Side-chain swaps in an antibody Fv against the sulfurtransferase TusA

Target, bacterial TusA: MRTVDARGLSCPEPVILTKKALEAGESMYQILVDNPTAKENVTRFATHQGYKVSYKEESEDYILTLKK

Starting Fv, numbered sequentially along its heavy (H:) and light (L:) chains: VH: QVQLVQSGAEVKKPGSSVKVSCKASGGSLSLSYTSWVRQAPGQGLEYLGWINESYNYVKYNEKFKGRVTITADKSTSTAYMELSSLRSEDTAVYYCARRGIRITDTAKREYWGQGTMVTVSS VL: DVVMTQSPLSLPVTLGQPASISCRSSQSDLDSDGYPSVYWFQQRPGQSPRRLIYKNSKLDSGVPDRFSGSGSGTDFTLKISRVEAEDVGVYYCMQKLGGPYTFGQGTKLEIK

This is the structural model for those sequences.
């Protein structure tokens, strides 16, 4: 499982980093973001790419899990 | 157990620079970021900036723009804050703080170093 | 820059009594998830700061539930339901509402 830590980054960087990571073609990813806009944008992008997206909140962070 | 250990106290002359280190043990710097905060004697807290070590992304408080440099070294799990052109008003305790080094369901919290006293005097 | 103004700056309290610390921001919250980006920290004498509350009302790990945060718009409050001896220290609010992160001036809580 590949992890992308995009905490502290604002639009469009979290989506850009996620897009780059998805090029590896793995079936499962974790994406870390720290604001709801990034959570929504990464979710929308990954869903469009065919992933199922779930998330959990840890303190002020969102931990997104992307699965195919 | 995650611990943040900072470099020791320093006495500096006006116009010089100081570089404070913040080493994490019991975790990985590559999955977190480091914030820097200072506190002048008898005063409140002031944010300097932070770094996302994974992408070398740095954001500074504009009040320190041009004088502060924040970096990290993944191989030693150490973050650095350098303040140049020191003045007497830069006399303060400098703290590092890091959010969650491991992504788990157990303990997730903000960790603070012990502080580094920097004294600027002629 | 967003200015955070705390009151009171000095707060003597009798053991076992409640305490309340106010923080006013110069700018209203822009956080879209319904949790204002206001944070509360405790600094005990001779110690590093410790985060108590994140996102206005959420208790950080290991923080006693006698601490609570609330507020909206520009007005935020930290409450201690029953002050204990270990609560002595300086309390700071901090904002991630806009611009560089900024702290309030601090409120010194002491036992009278």
């Amino acid at each position: 499982m590949r992890t992308v830590d995009a905490r502290g980054l604002s639009c469009p960087e979290p989506v850009i980093l996620t897009k780059k990571a998805l090029e590896a073609g793995e079936s499962m990813y974790q994406i870390l973001v720290d604001n709801p806009t990034a959570k929504e944008n990464v979710t929308r992008f990954a869903t469009h790419q065919g992933y199922k997206v779930s998330y959990k909140e840890e303190s002020e962070d969102y931990i997104l899990t992307l699965k195919k | 157990q995650v611990q943040l250990v900072q470099s020791g106290a320093e006495v500096k002359k006006p116009g010089s620079s100081v570089k404070v280190s913040c080493k994490a043990s019991g975790g990985s710097l590559s999955l977190s970021y480091t914030s820097w905060v200072r506190q002048a004697p008898g005063q409140g807290l002031e944010y300097l900036g932070w770094i996302n070590e994974s992408y070398n992304y740095v954001k500074y408080n504009e009040k320190f723009k041009g004088r502060v440099t924040i970096t990290a070294d993944k191989s030693t799990s150490t973050a650095y804050m350098e303040l140049s052109s020191l003045r007497s008003e830069d006399t303060a305790v400098y703290y590092c703080a890091r959010r969650g080094i491991r992504i788990t369901d157990t303990a997730k919290r903000e960790y603070w170093g012990q502080g580094t006293m920097v004294t600027v005097s002629s | 820059d967003v200015v955070m103004t705390q009151s009171p700056l000095s707060l003597p309290v009798t053991l076992g009594q409640p305490a309340s610390i106010s923080c006013r921001s110069s700018q209203s919250d822009l956080d879209s998830d319904g949790y204002p980006s206001v944070y509360w920290f405790q600094q005990r004498p001779g110690q590093s700061p410790r985060r108590l509350i994140y996102k206005n009302s959420k208790l950080d790990s290991g923080v006693p539930d006698r601490f609570s945060g609330s507020g909206s718009g520009t007005d935020f409050t930290l409450k201690i339901s029953r002050v204990e001896a270990e609560d002595v220290g300086v309390y700071y609010c901090m904002q991630k509402l806009g611009g560089p992160y900024t702290f309030g001036q601090g409120t010194k809580l002491e036992i009278k």

All structures and outcomes described here were computed, and binding was never measured.

1. The first candidate combined L:L30R and L:D33P in CDR-L1. L:Leu30 had no stable contact with the target, whereas L:Asp33 lay against target Pro36 and hydrogen-bonded to Tyr62. Predicted affinity was essentially unchanged, and the starting design remained the incumbent. L:Arg30 found no partner, and L:Pro33 only grazed target Asn35, Pro36 and Thr37, suggesting that the aspartate's hydrogen bond was dispensable.

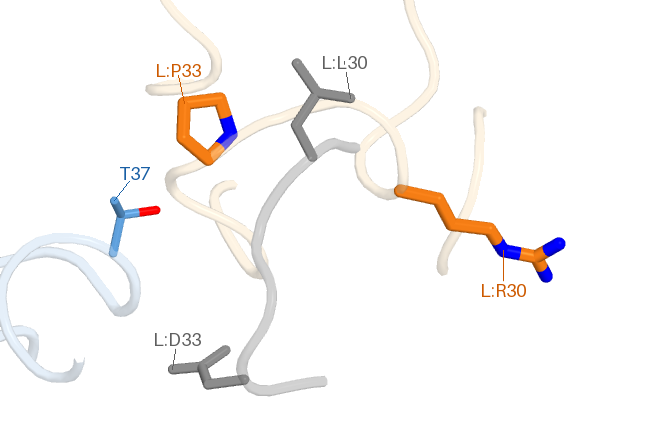
L:D33P and L:L30R with target Thr37, the old binder overlaid on the new pose; old side chains are gray, new ones orange and target residues blue. The close-ups each come from a single predicted structure, whose polar contacts are dashed; the discussion ignores those that don't recur across predictions.

2. H:Y57R replaced a CDR-H2 tyrosine resting on target Leu9, and L:K96A removed a CDR-L3 lysine paired with target Glu60. The candidate ranked far worse and was dropped. It could not be placed reliably on the target, so its contacts were unknown. Either a charge beside the leucine or the loss of a salt bridge could have been responsible.

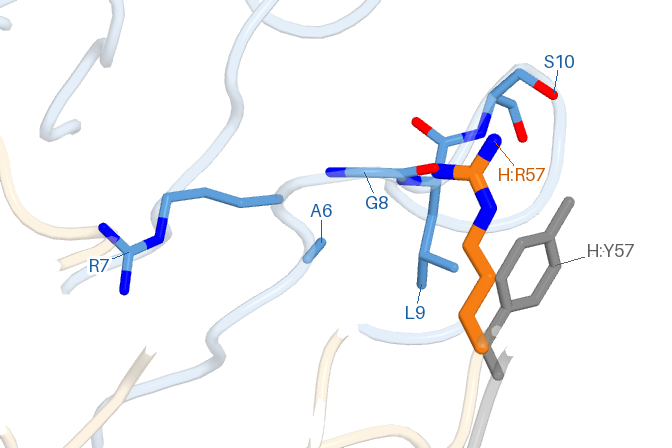
H:Y57R overlaid on the earlier pose, beside target residues Ala6 to Ser10.

3. H:R99L and H:K108H both altered CDR-H3. H:Arg99 had formed salt bridges with target Asp34, Glu60 and Asp61, despite the nearby positive charge of target Arg7, while H:Lys108 had leaned on target Glu58. Predicted affinity fell sharply, and the incumbent stood. Again no reliable pose emerged, but leucine's inability to pair with three carboxylates offered a plausible cause.

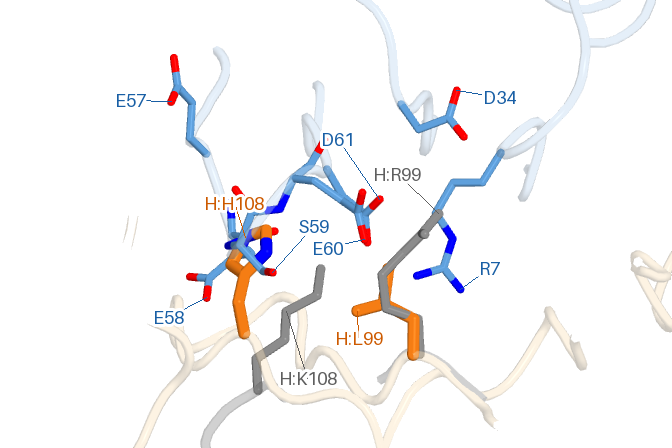
H:R99L and H:K108H overlaid on the earlier pose, with target Arg7, Asp34, Glu58, Glu60 and Asp61.

4. The next candidate carried H:Y57I, at the tyrosine covering target Leu9, and H:I101F, at a CDR-H3 position without a stable contact. It was superior by the score and became the incumbent. H:Ile57 kept the Leu9 contact, and H:Phe101 had no consistent partner in this model. Nearby, H:Lys59 gained a salt bridge to target Glu13, H:Asn52 met Leu9 and H:Tyr55 reached Val4, although some packing on target Gly8 and Glu60 was lost. The smaller hydrophobic residue may have let CDR-H2 settle closer, but neither swap was tested alone.

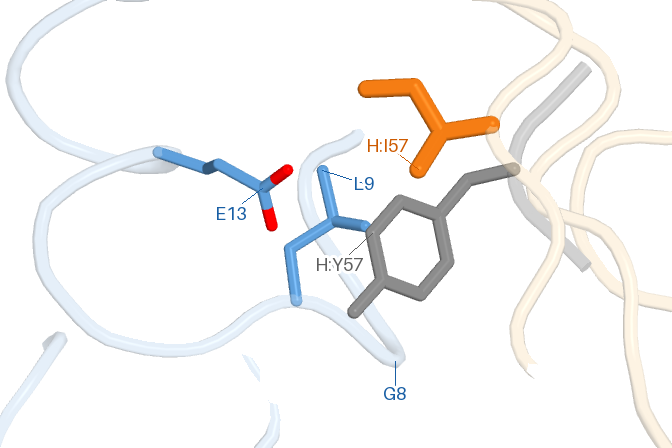
H:Y57I with target Gly8, Leu9 and Glu13.

5. H:Y33V shortened a CDR-H1 residue lying against target Arg7 and Gly8, while H:A107T enlarged a CDR-H3 residue that had only brushed Arg7 and Asp61. Predicted affinity rose greatly, and both swaps were carried forward. H:Val33 still contacted target Arg7, whereas H:Thr107 made no lasting contact. H:Trp50 regained its packing on target Gly8, and L:Ser32 formed a hydrogen bond to Glu40. Removing the bulky ring perhaps made room for the target's loop, though the threonine could also have contributed.

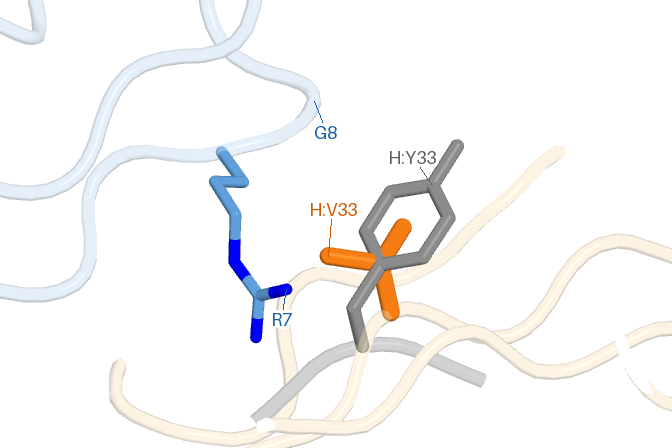
H:Y33V with target Arg7 and Gly8.

6. H:S54T changed a CDR-H2 serine at the edge of target Asp5, and H:R99N replaced the arginine bridging target Asp34, Glu60 and Asp61. This pair was far inferior by the score and was discarded. H:Thr54 remained as peripheral as the serine, H:Asn99 scarcely reached target Glu60, and H:Leu31 lost its contact with Asp5. The disappearance of three salt bridges was the likeliest cause, consistent with candidate 3.

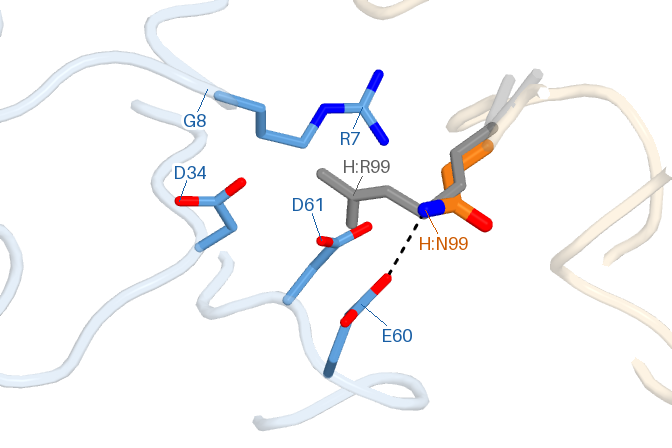
H:R99N with target Arg7, Gly8, Asp34, Glu60 and Asp61.

7. H:Y55I and H:F101Q exchanged two aromatic residues. H:Tyr55 of CDR-H2 had covered target Val4 and Leu17, and H:Phe101 had by now settled onto target Leu32 and Ile63. Predicted affinity was much lower, so the incumbent was retained. H:Ile55 touched target Leu9 and Leu17 but not Val4, and H:Gln101 kept only Leu32. H:Trp50 also lost a hydrogen bond to the target Gly8 backbone. The rings probably covered these hydrophobic patches more fully than their replacements.

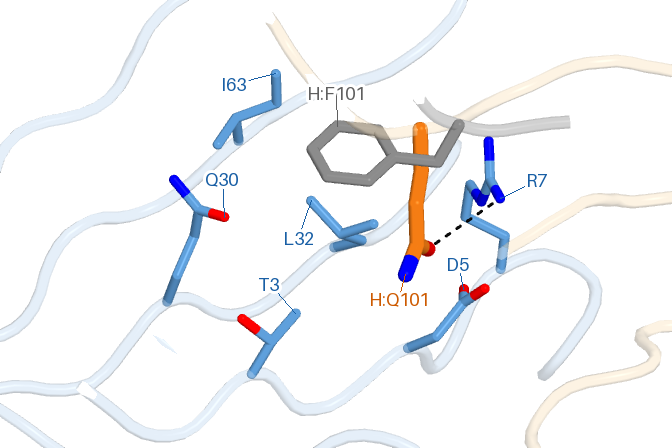
H:F101Q with target Arg7, Gln30, Leu32 and Ile63.

8. H:K108S was combined with a repeat of L:L30R. In the incumbent, neither original residue engaged the target consistently. The candidate ranked better and took its place. H:Ser108 made a backbone hydrogen bond with target Glu58 and another hydrogen bond with Asp61, while L:Arg30 again had no partner. H:Arg99 gained a backbone hydrogen bond with target Arg7 as H:Gly100 lost one, H:Thr106 bonded to Lys56, and L:Tyr35 met Pro36. The contacts suggested that a small polar residue seated CDR-H3 more closely, without excluding a contribution from the light chain.

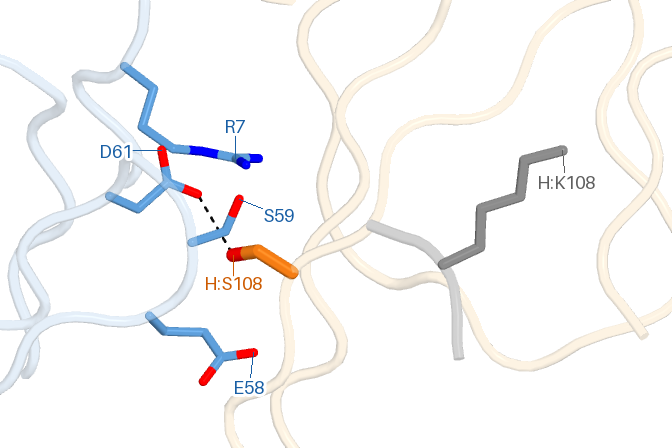
H:K108S with target Arg7, Glu58, Ser59 and Asp61, the old binder overlaid on the new pose.

9. H:S108N enlarged the serine bonded to target Glu58 and Asp61, and L:Y39G removed a CDR-L1 tyrosine that both pressed against target Glu60 and hydrogen-bonded to it. Together they were expected to reduce affinity greatly, and neither was kept. H:Asn108 held only the Asp61 bond, L:Gly39 made no stable contact, and H:Arg99 lost its backbone bond with target Arg7. Both swaps plausibly loosened the fit around the target's acidic loop.

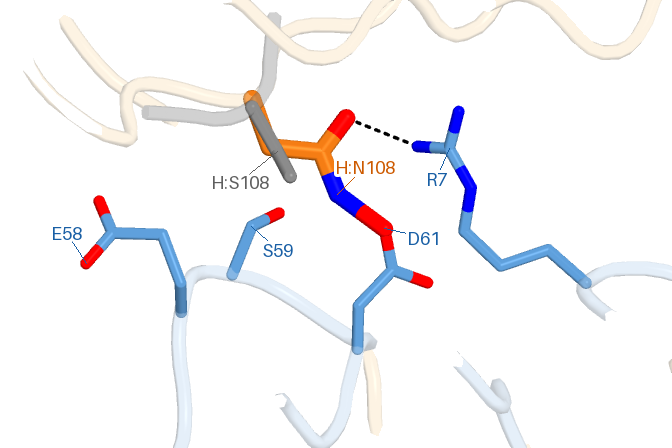
H:S108N with target Arg7, Glu58, Ser59 and Asp61.

10. H:T106V replaced a CDR-H3 threonine hydrogen-bonded to target Lys56, while L:Y54G removed a framework ring lying across target Ser59 and Glu60. Predicted affinity fell steeply, leaving the incumbent in place. H:Val106 packed against target Ile63 instead, L:Gly54 had no lasting contact, and H:Ser108 lost its backbone bond with Glu58. Uncovering the acidic loop may have cost more than the new hydrophobic contact returned.

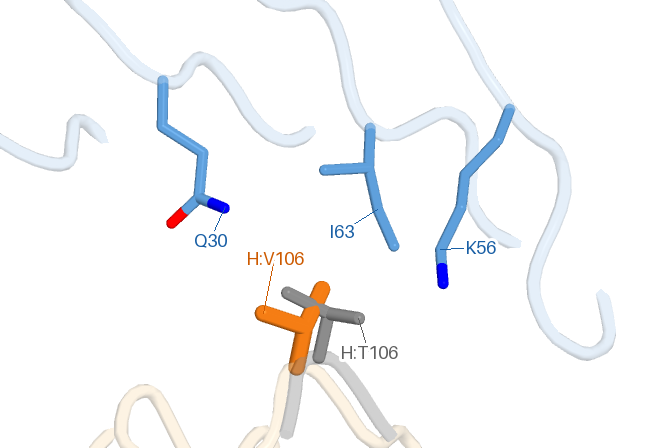
H:T106V with target Gln30, Lys56 and Ile63.

11. H:G100Q and H:F101N altered neighbors in CDR-H3. The glycine had lightly touched target Arg7, and the phenylalanine had spanned target Gln30, Leu32 and Ile63. Ranking far worse, the candidate was set aside. H:Gln100 found no partner, and H:Asn101 hydrogen-bonded to target Arg7 but left the hydrophobic patch. One polar bond apparently could not replace the ring's packing, and losing the glycine may also have strained the loop.

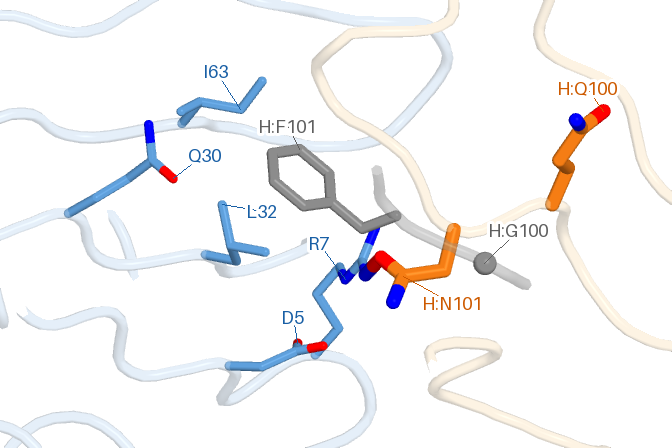
H:F101N and H:G100Q with target Arg7, Gln30, Leu32 and Ile63.

12. H:T107S trimmed a residue that skimmed target Glu58, and L:P100S replaced a CDR-L3 proline with no stable target contact. Predicted affinity was lower, and the incumbent stayed. The serines' contacts matched those of the old residues and so did not explain the result. Elsewhere, H:Lys59 lost its salt bridge with target Glu13 and contacts around Gly8 and Leu9 rearranged, hinting at an indirect effect through loop shape.

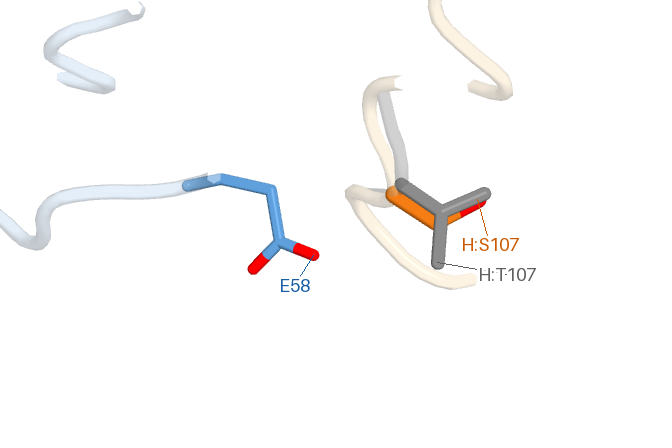
H:T107S with target Glu58.

13. H:Y55N and H:F101E put polar groups in place of the tyrosine on target Val4 and Leu17 and the phenylalanine on target Gln30, Leu32 and Ile63. By the score the candidate was far inferior, and it was not adopted. The Fv shifted on the target, with H:Asn55 bonding to the target Asp5 backbone, H:Glu101 lacking a partner, and H:Lys59 parting from Glu13. As in candidates 7 and 11, lost hydrophobic packing was the probable cause.

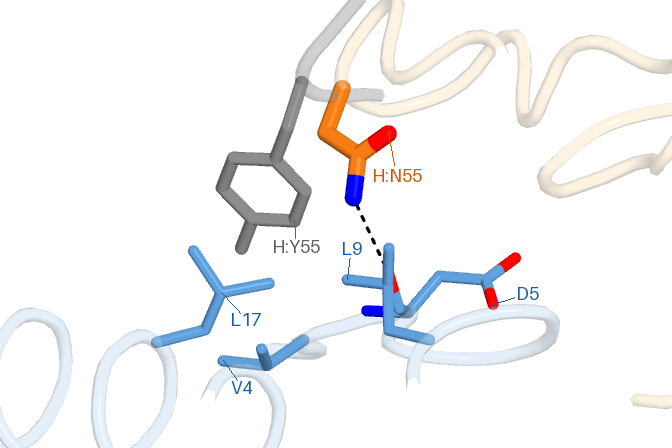
H:Y55N with target Val4, Asp5, Leu9 and Leu17.

14. L:Y35R replaced the CDR-L1 tyrosine on target Pro36, and L:Y54N the framework tyrosine on target Ser59 and Glu60. The candidate ranked about level with the incumbent, which was retained. L:Arg35 formed a salt bridge with target Glu57, L:Asp31 took over Pro36, and L:Asn54 still rested on Glu60. Unlike the glycine of candidate 10, asparagine may have preserved enough contact, or the new salt bridge may have offset a loss.

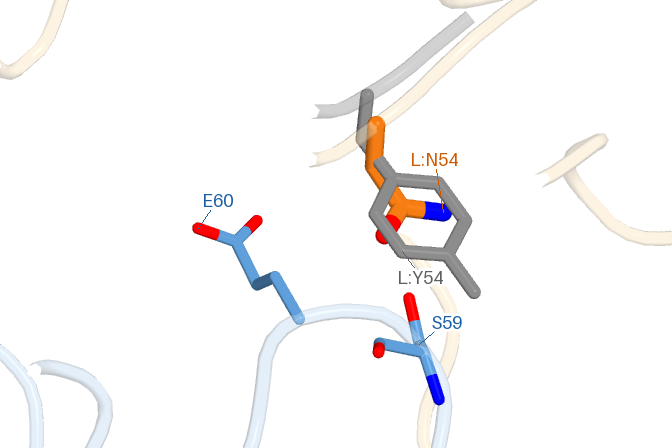
L:Y54N with target Ser59 and Glu60.

15. H:L31V shortened a CDR-H1 leucine touching target Thr3 and Asp5, and H:T106G removed the threonine bonded to target Lys56. Predicted affinity hardly moved, and the incumbent remained. H:Val31 kept the Asp5 contact and added a backbone hydrogen bond with target Arg7, while H:Ile103 picked up Thr3. H:Gly106 only grazed target Glu58 and Ile63. The Lys56 bond thus seemed replaceable, pointing to L:Y54G or the valine itself as the problem in candidate 10.

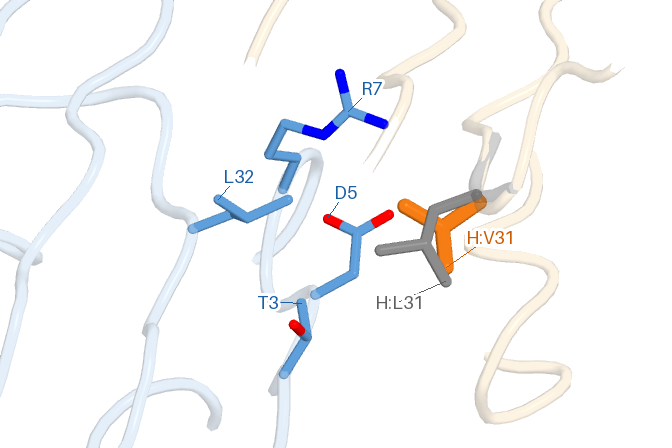
H:L31V with target Thr3, Asp5, Arg7 and Leu32.

The best design overall was candidate 8, which carried H:Y33V, H:Y57I, H:I101F, H:A107T, H:K108S and L:L30R. It ranked far better than the starting Fv, and its interface was predicted with confidence.

Final sequence: VH: QVQLVQSGAEVKKPGSSVKVSCKASGGSLSLSVTSWVRQAPGQGLEYLGWINESYNIVKYNEKFKGRVTITADKSTSTAYMELSSLRSEDTAVYYCARRGFRITDTTSREYWGQGTMVTVSS VL: DVVMTQSPLSLPVTLGQPASISCRSSQSDRDSDGYPSVYWFQQRPGQSPRRLIYKNSKLDSGVPDRFSGSGSGTDFTLKISRVEAEDVGVYYCMQKLGGPYTFGQGTKLEIK

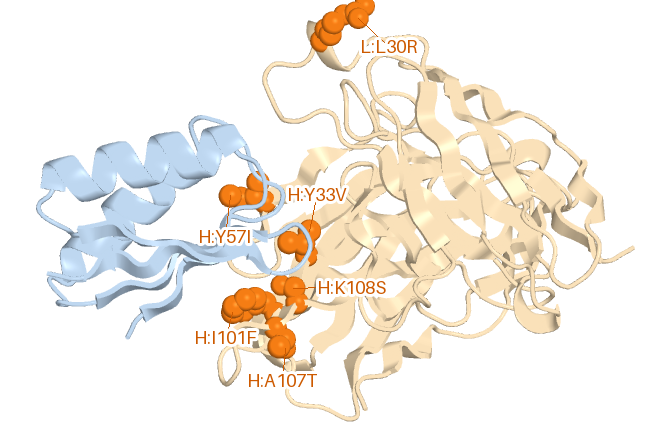
The final complex, with TusA in pale blue, the Fv in pale orange and the side chains that differ from the start as orange spheres.

The predictions favored a binder that surrounded the target's acidic loop with positive charges and hydrogen bonds. H:Arg99 bridged target Asp34, Glu60 and Asp61, while L:Arg51 and L:Lys96 also paired with Glu60. L:Tyr39, L:Tyr54 and L:Lys55 enclosed that same glutamate, and the small, polar H:Ser108 bonded to target Glu58 and Asp61.

They also favored aromatic rings on two hydrophobic patches, with H:Tyr55 on target Val4 and Leu17, and H:Phe101 on target Leu32 and Ile63. Along the target loop from Arg7 to Leu9, the preferred designs had compact hydrophobic residues, H:Val33 and H:Ile57, supported by hydrogen bonds from H:Trp50 and H:Asn52 to the target backbone and by H:Lys59 pairing with target Glu13.

The changes to avoid, by these predictions, were neutralizing H:Arg99, replacing H:Tyr55 or H:Phe101 with smaller or more polar residues, reducing L:Tyr39 or L:Tyr54 to glycine, and combining a charge at H:57 with the loss of L:Lys96. Because every candidate carried two swaps, each preference for a single position remained an inference.